A minibinder against oxidized purine nucleoside triphosphate hydrolase

A phenylalanine, offering a partner both its ring and its backbone, lay midway along a β-strand of the oxidized purine nucleoside triphosphate hydrolase from Negativicoccus succinicivorans. This strand and its surroundings formed the site for a 67-residue minibinder. Every structure and every effect on binding described here was computed, and none was measured.

Target sequence: MKPTTLVFVRRDDGAVLLGKKRRGFGVDKWNGFGGKVRSGESLRQAAVRELQEEAGLIAQPEHLVLTGHLQFRFEDHPELNHPATIYIADLYEGLPKPTEEMEPKWFYPNAVPYEEMWSGDHLWLPQLLAGHAIKGMILFAEDQEEIIAFELREVERESLRDDMG

Starting binder: MSSIVGGVRVFEFPDPETGGTNYLFVPNKEARTYREMLLRLKKVYEKHREVFSEEVRKKIEELLKEL

Computed backbone of the complex, before any changes:
């Protein structure tokens, strides 16, 4: 099971940056920015690297706000299972730009396109955007669309850890 | 206690270890009754027990006693 990161960029007026995935796993869905952690990277190093690669934004690892852990699981497809460490980036440099991987766009919280995101994102992303720290697990059906089960809890932010390497 | 949000049944219950709130979301769209939803949950739990946290497992087992 390969660890992954996921970053949601926030603008001063409360908008969140999402990217529409142009290829690969989750193509045509809006999501935060992230991916698999490489050998020799910390979680924070992977998160800032992916943010730069996918949206052209530059952030420092120490400026990311650790805000969640989600386990994504797929019935009958354990090769797709992955933990995600979730960050908010509200201190960064540059302007979002399209890349080969993602087409970025700002959304105010009431305009987030949940129908074009992974199923179930409407159940956890609002809590994260409201400033809550979360832990959870989403079990998708074999079709990767239906949610079979989903557990979520709010946690104290200081209880979260990202020091796995 | 539970509610339904967008075809998803939501069980909300306290976490005694943290004092916070746990949420368990279960698909309710294909279940015509509460009992059918529980029977579907039972099948999911029997197949995937290990993916759930201890507190959620306790909650699921409590719910399944209603069958």
């Amino acid at each position: 099971m390969k660890p992954t990161t996921l970053v949601f960029v926030r603008r001063d007026d409360g908008a969140v940056l999402l990217g529409k995935k142009r290829r690969g796993f989750g193509v045509d869905k809006w999501n935060g920015f992230g991916g698999k952690v490489r050998s020799g990277e910390s979680l924070r190093q992977a998160a800032v690297r992916e943010l730069q690669e996918e949206a052209g934004l530059i952030a420092q690892p120490e400026h990311l706000v650790l805000t969640g852990h989600l386990q994504f699981r797929f019935e009958d497809h354990p090769e797709l299972n992955h933990p995600a460490t979730i960050y908010i980036a509200d201190l960064y440099e540059g302007l979002p730009k399209p890349t080969e991987e993602m087409e970025p766009k700002w959304f105010y919280p009431n305009a987030v396109p949940y129908e074009e995101m992974w199923s179930g994102d409407h159940l956890w992303l609002p809590q994260l955007l409201a400033g809550h720290a979360i832990k959870g697990m989403i079990l998708f059906a074999e079709d990767q669309e239906e949610i079979i089960a989903f557990e979520l809890r709010e946690v104290e932010r200081e209880s979260l850890r990202d020091d796995m390497g | 206690m539970s509610s339904i949000v967008g075809g998803v049944r939501v069980f909300e219950f306290p976490d005694p270890e943290t004092g916070g709130t746990n949420y368990l979301f279960v698909p309710n769209k294909e279940a015509r009754t509460y009992r059918e939803m529980l029977l579907r949950l039972k099948k999911v739990y029997e197949k995937h027990r290990e993916v759930f946290s201890e507190e959620v497992r306790k909650k699921i087992e409590e719910l399944l006693k209603e069958l």

The binder's third strand ran alongside the target strand, with backbone hydrogen bonds from Tyr23 to target Leu152 and from Phe25 to target Phe150. Its first helix and the following loop covered target Met137, Leu139, Ile148 and Ala149 and reached the charged Arg73, Glu75 and Asp76. Each variant was made from, and compared with, the best design so far, the incumbent.

Tyr23→Met, in the third strand, left computed binding about level. Methionine kept both the backbone hydrogen bond and the side-chain contact with target Leu152, suggesting that a ring was dispensable here.

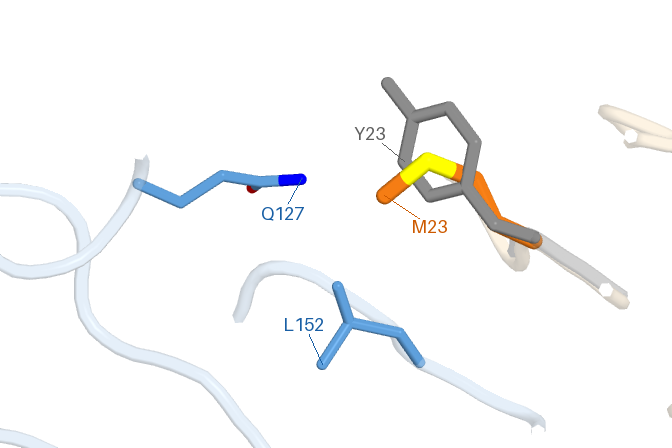
Tyr23→Met near target Gln127 and Leu152, with the old side chain gray, the new one orange and target residues blue. Here and below, any dashes link polar atoms that lie close in one sampled model; the text goes by what most predictions agree on, which may be fewer bonds.

Tyr23→Phe also ranked alongside the incumbent. Removing the hydroxyl preserved both interactions with target Leu152, and with nothing gained, tyrosine stayed.

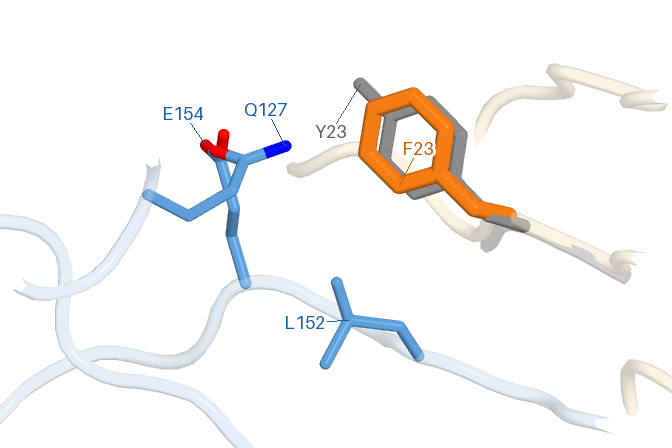
Tyr23→Phe beside target Gln127, Leu152 and Glu154.

Phe25→Leu + Pro27→Ala, further along that strand, was expected to reduce affinity. Phe25 had touched target Leu123, Phe150 and Leu152, whereas leucine reached only the first two. Alanine, which has the amide hydrogen that proline lacks, gained a backbone hydrogen bond to target Ile148 but rested against Glu146 instead of Ile148. Lost nonpolar contact may have outweighed the new bond, though neither mutation was tested alone.

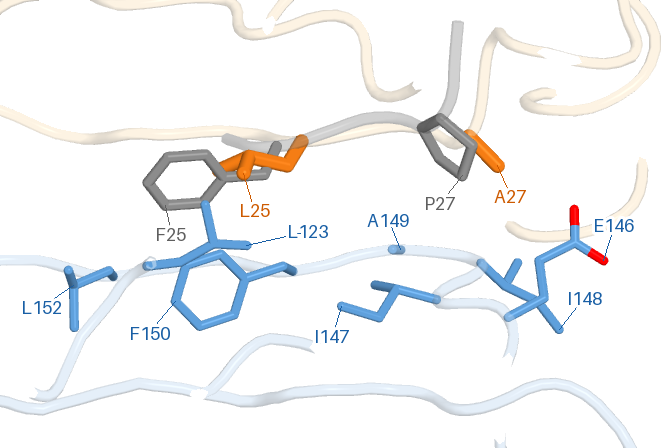
Phe25→Leu + Pro27→Ala with target Leu123, Glu146, Ile148, Phe150 and Leu152.

With Val8→Tyr, in the binder's second strand, computed binding went up. Valine had made no lasting contact with the target, while tyrosine lay against its Leu123 and Ile147. The longer side chain probably bridged a gap to this hydrophobic patch, and the variant became the incumbent.

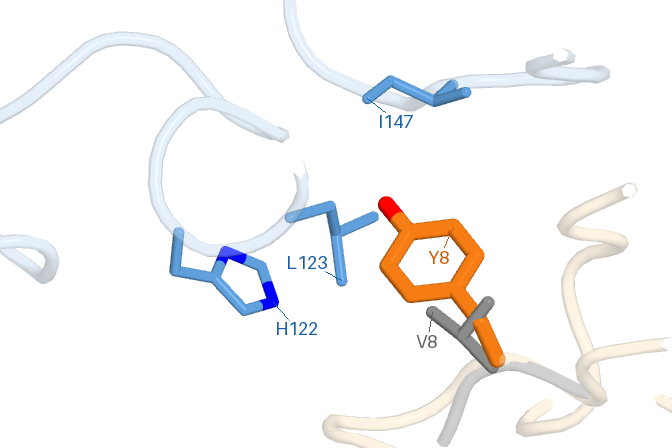
Val8→Tyr near target His122, Leu123 and Ile147.

Asn22→Leu + Phe25→Leu ranked lower. Leu22 settled against target Arg153, which asparagine had only grazed, but Leu25 again fell short of target Leu152. Its presence in both unfavorable pairs cast suspicion on Leu25 without isolating its effect.

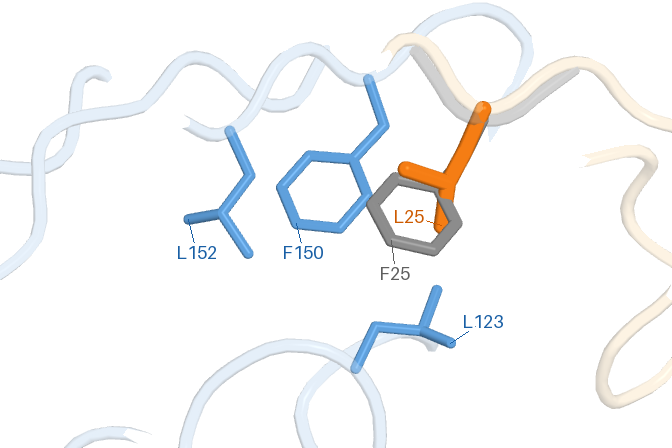
Phe25→Leu among target Leu123, Phe150 and Leu152.

Phe25→Arg sent computed binding sharply down. The binder could no longer be placed reliably, so no new contacts could be read. A likely cause was the cost of burying a charge among target Leu123, Phe150 and Leu152, whose side chains cannot replace the water that arginine would lose.

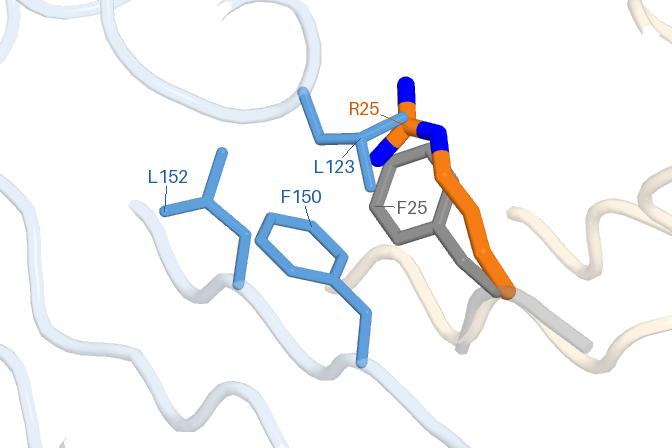
Phe25→Arg with target Leu123, Phe150 and Leu152.

Asn22→Ile, in the third strand, was expected to enhance affinity. Where asparagine had brushed target Leu152 and Arg153, isoleucine leaned on Arg153, which also gained a hydrogen bond with binder Ser53 and a salt bridge with binder Glu55. A β-branched residue suits a strand, and this one may have steadied the arginine for its polar partners. Ile22 was carried forward.

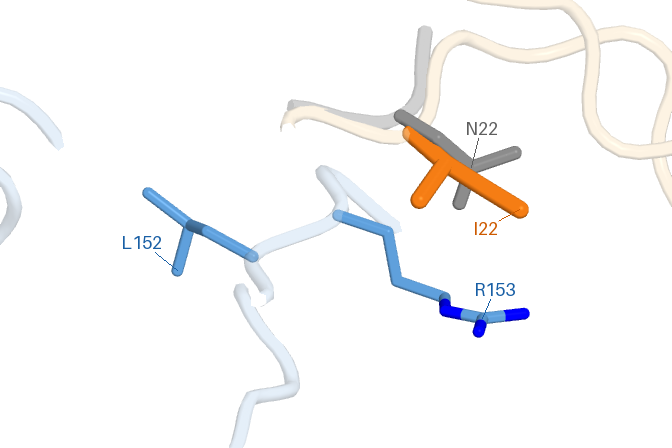
Asn22→Ile beside target Leu152 and Arg153.

Lys42→Arg, in the first helix, made no appreciable difference to the ranking. The charge was conserved, and neither side chain consistently reached the target. Lysine remained.

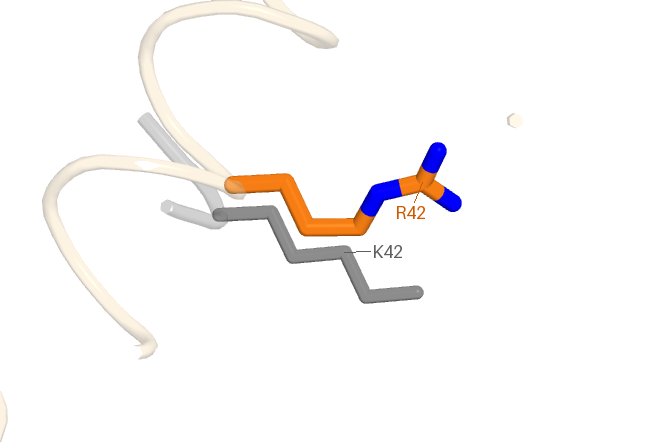
Lys42→Arg, with no target residue near enough to draw.

Pro27→Leu + Val51→Ala ranked higher and became the incumbent. Leu27 kept proline's contact with target Ile148, added one with Glu146, and hydrogen-bonded to the Ile148 backbone. Ala51, in the first helix, met target Arg73 and Met137 as valine had. Elsewhere, binder Tyr8 gained a hydrogen bond to the backbone of target Ile147, and binder Lys29 a salt bridge to Glu146, while Tyr8 left target Leu123 and the side chains of Tyr23 and Phe25 left target Leu152. Longer strand pairing was a plausible explanation, but the credit belonged to the mutations jointly.

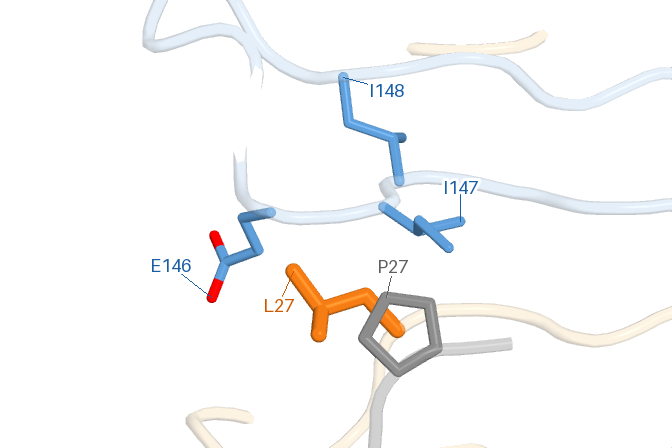
Pro27→Leu alongside target Glu146, Ile147 and Ile148.

Leu24→Met, in the third strand, lowered computed binding. Both residues only skimmed target Phe150 and Glu151, so the contacts did not explain the decline.

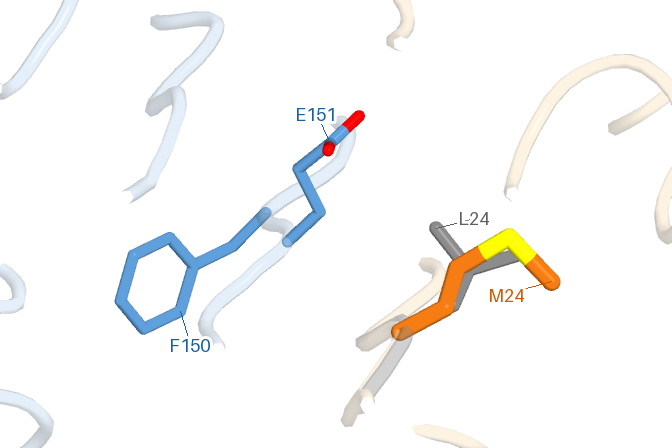
Leu24→Met near target Phe150 and Glu151.

Phe52→Arg, in the loop between the helices, was expected to reduce affinity. Arginine retained the contacts with target Met137 and Ala149 and added a salt bridge to Glu151. However, binder Leu27 lost its hold on target Ile148, and binder Lys29 its bridge to Glu146. A charged group may have fitted the nonpolar patch poorly enough to disturb the strand pairing.

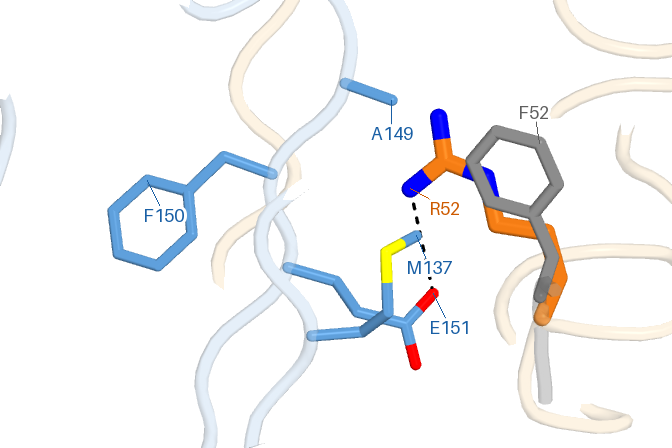
Phe52→Arg with target Met137, Ala149, Phe150 and Glu151.

Leu24→Trp ranked far lower. Tryptophan made fuller contact with target Glu151 than leucine had, so the loss did not follow from the contacts. Its bulk may have strained the binder's own packing.

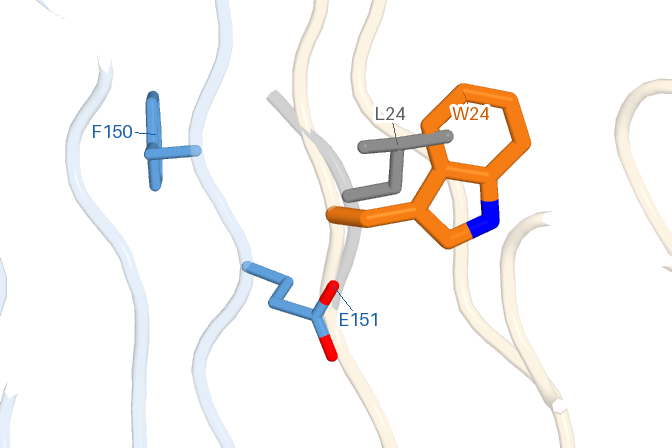
Leu24→Trp beside target Phe150 and Glu151.

Under Leu24→Ser, computed binding also fell steeply. Serine remained at the fringe of target Phe150 and Glu151, but binder Phe25, Leu27 and Lys29 lost side-chain contacts with target Leu123, Ile148 and Glu146, respectively. New contacts from binder Val10 to Phe150 and Lys47 to Glu75 evidently did not compensate. Such scattered changes suggested a structural role for leucine.

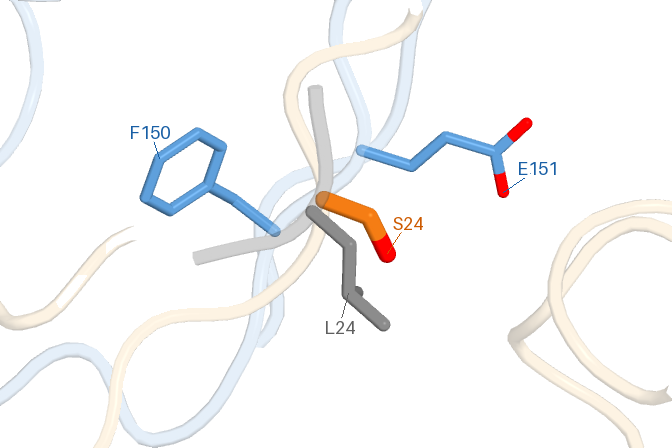
Leu24→Ser near target Phe150 and Glu151.

Leu27→His + His48→Trp ranked below the incumbent. His27 kept both interactions with target Ile148 and exchanged packing against Glu146 for a hydrogen bond. Trp48, in the first helix, covered target Glu75 and Leu139 as histidine had. Either added polarity at 27 or added bulk at 48 could have been responsible.

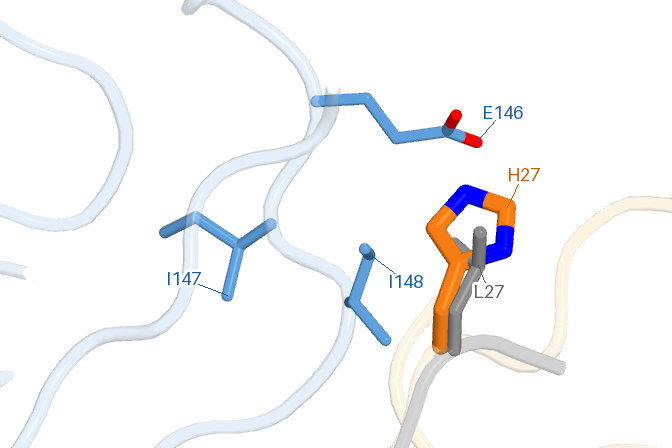
Leu27→His alongside target Glu146, Ile147 and Ile148.

Glu55→Pro, in the second helix, left predicted affinity essentially unchanged and was not adopted. The salt bridge to target Arg153 gave way to a glancing contact, while binder Lys47 gained packing against target Glu75. The bridge apparently contributed little, as is common for ion pairs exposed to water.

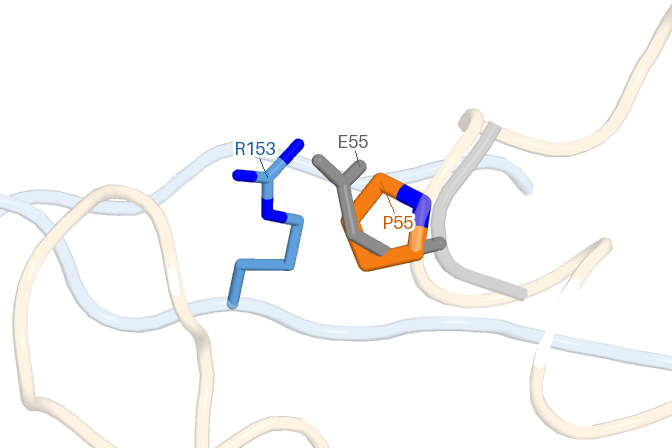
Glu55→Pro near target Arg153.

Leu24→Gly was expected to reduce affinity greatly. Glycine kept only a faint contact with target Phe150, and the binder shifted. Its Tyr8 and Leu27 lost their hydrogen bonds to the target backbone and Phe25 left Leu123, although Gly6, Tyr8 and Val10 found target His122, Leu123 and Phe150, respectively. Flexible and without a side chain, glycine probably left the pairing strand poorly supported.

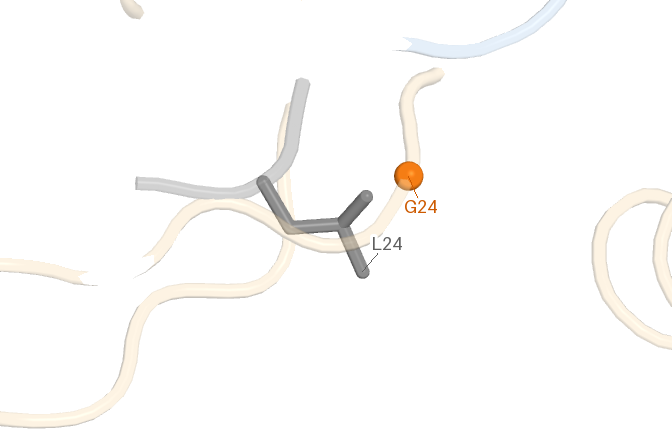
Leu24→Gly, with the old binder laid onto the new pose and no target residue close enough to draw.

Computed binding went down with Phe52→Tyr. The ring still met target Met137 and Ala149, and binder Tyr23 regained side-chain contact with Leu152, but binder Leu27 and Val44 both parted from target Ile148. As with arginine, a polar group here seemed to unsettle other parts of the interface.

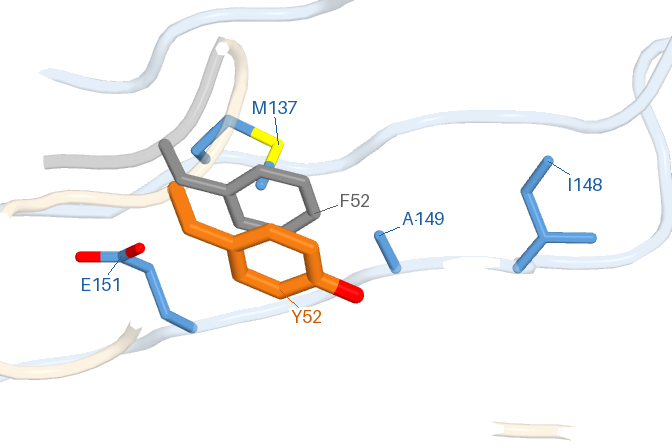
Phe52→Tyr with target Met137, Ile148, Ala149 and Glu151.

Tyr8→Phe ranked about level, and the incumbent stood. Phenylalanine lost the hydrogen bond to the backbone of target Ile147 but still lay against that residue, implying that the ring supplied most of tyrosine's advantage over valine.

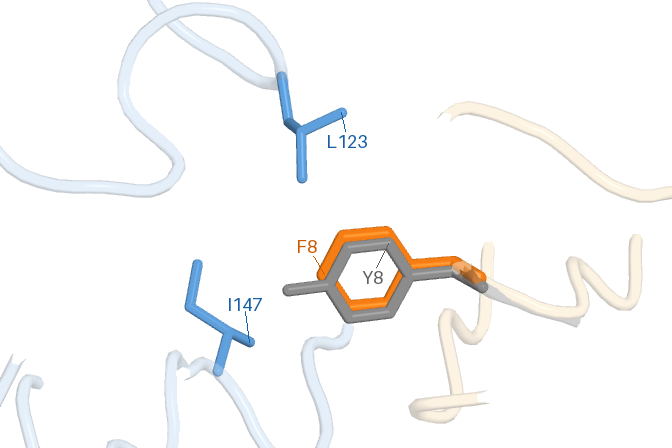
Tyr8→Phe beside target Leu123 and Ile147.

Phe25→Ile had little effect on computed binding and was not retained. Isoleucine gave up target Leu123 but preserved the packing and backbone hydrogen bond with Phe150. An aromatic ring thus appeared unnecessary in this background, perhaps because isoleucine's preference for strands offset its shorter reach.

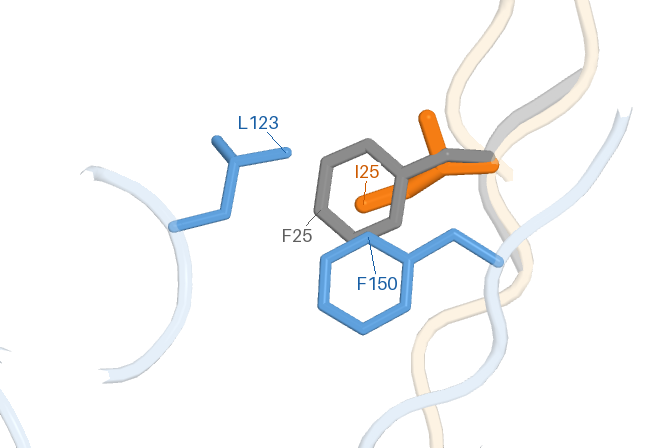
Phe25→Ile with target Leu123 and Phe150.

The best design overall carried Val8→Tyr + Asn22→Ile + Pro27→Leu + Val51→Ala. It ranked far higher than the start, and its interface was predicted with confidence.

Final binder: MSSIVGGYRVFEFPDPETGGTIYLFVLNKEARTYREMLLRLKKVYEKHREAFSEEVRKKIEELLKEL

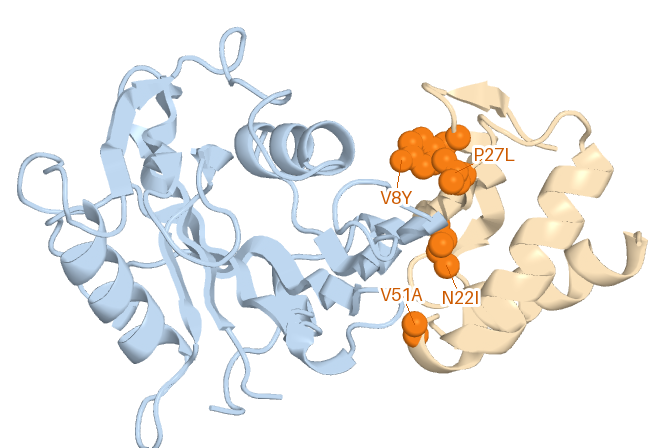
The final complex, with the target pale blue, the binder pale orange and side chains that differ from the start as orange spheres.

Against this target, the predictions favored a binder strand whose backbone, at positions 23, 25 and 27, paired with target Leu152, Phe150 and Ile148, backed by nonpolar side chains. These were an aromatic ring at binder position 8 against target Ile147, isoleucine at 22 against Arg153, phenylalanine or isoleucine at 25 against Phe150, and phenylalanine at 52 over Met137 and Ala149. Leucine at 27 was favored in company with alanine at 51. Leucine at 24 outranked every replacement tried, despite scarcely meeting the target.

Binder positions 23, 42 and 55 tolerated the mutations tested. Salt bridges to target Arg73, Glu75, Asp76, Glu146 and Arg153 bordered the modelled interface, but an extra polar contact did not ensure a higher rank. The predictions argued most strongly against arginine at 25 and a very small or very bulky residue at 24, and also against a charged or hydroxyl-bearing side chain at 52.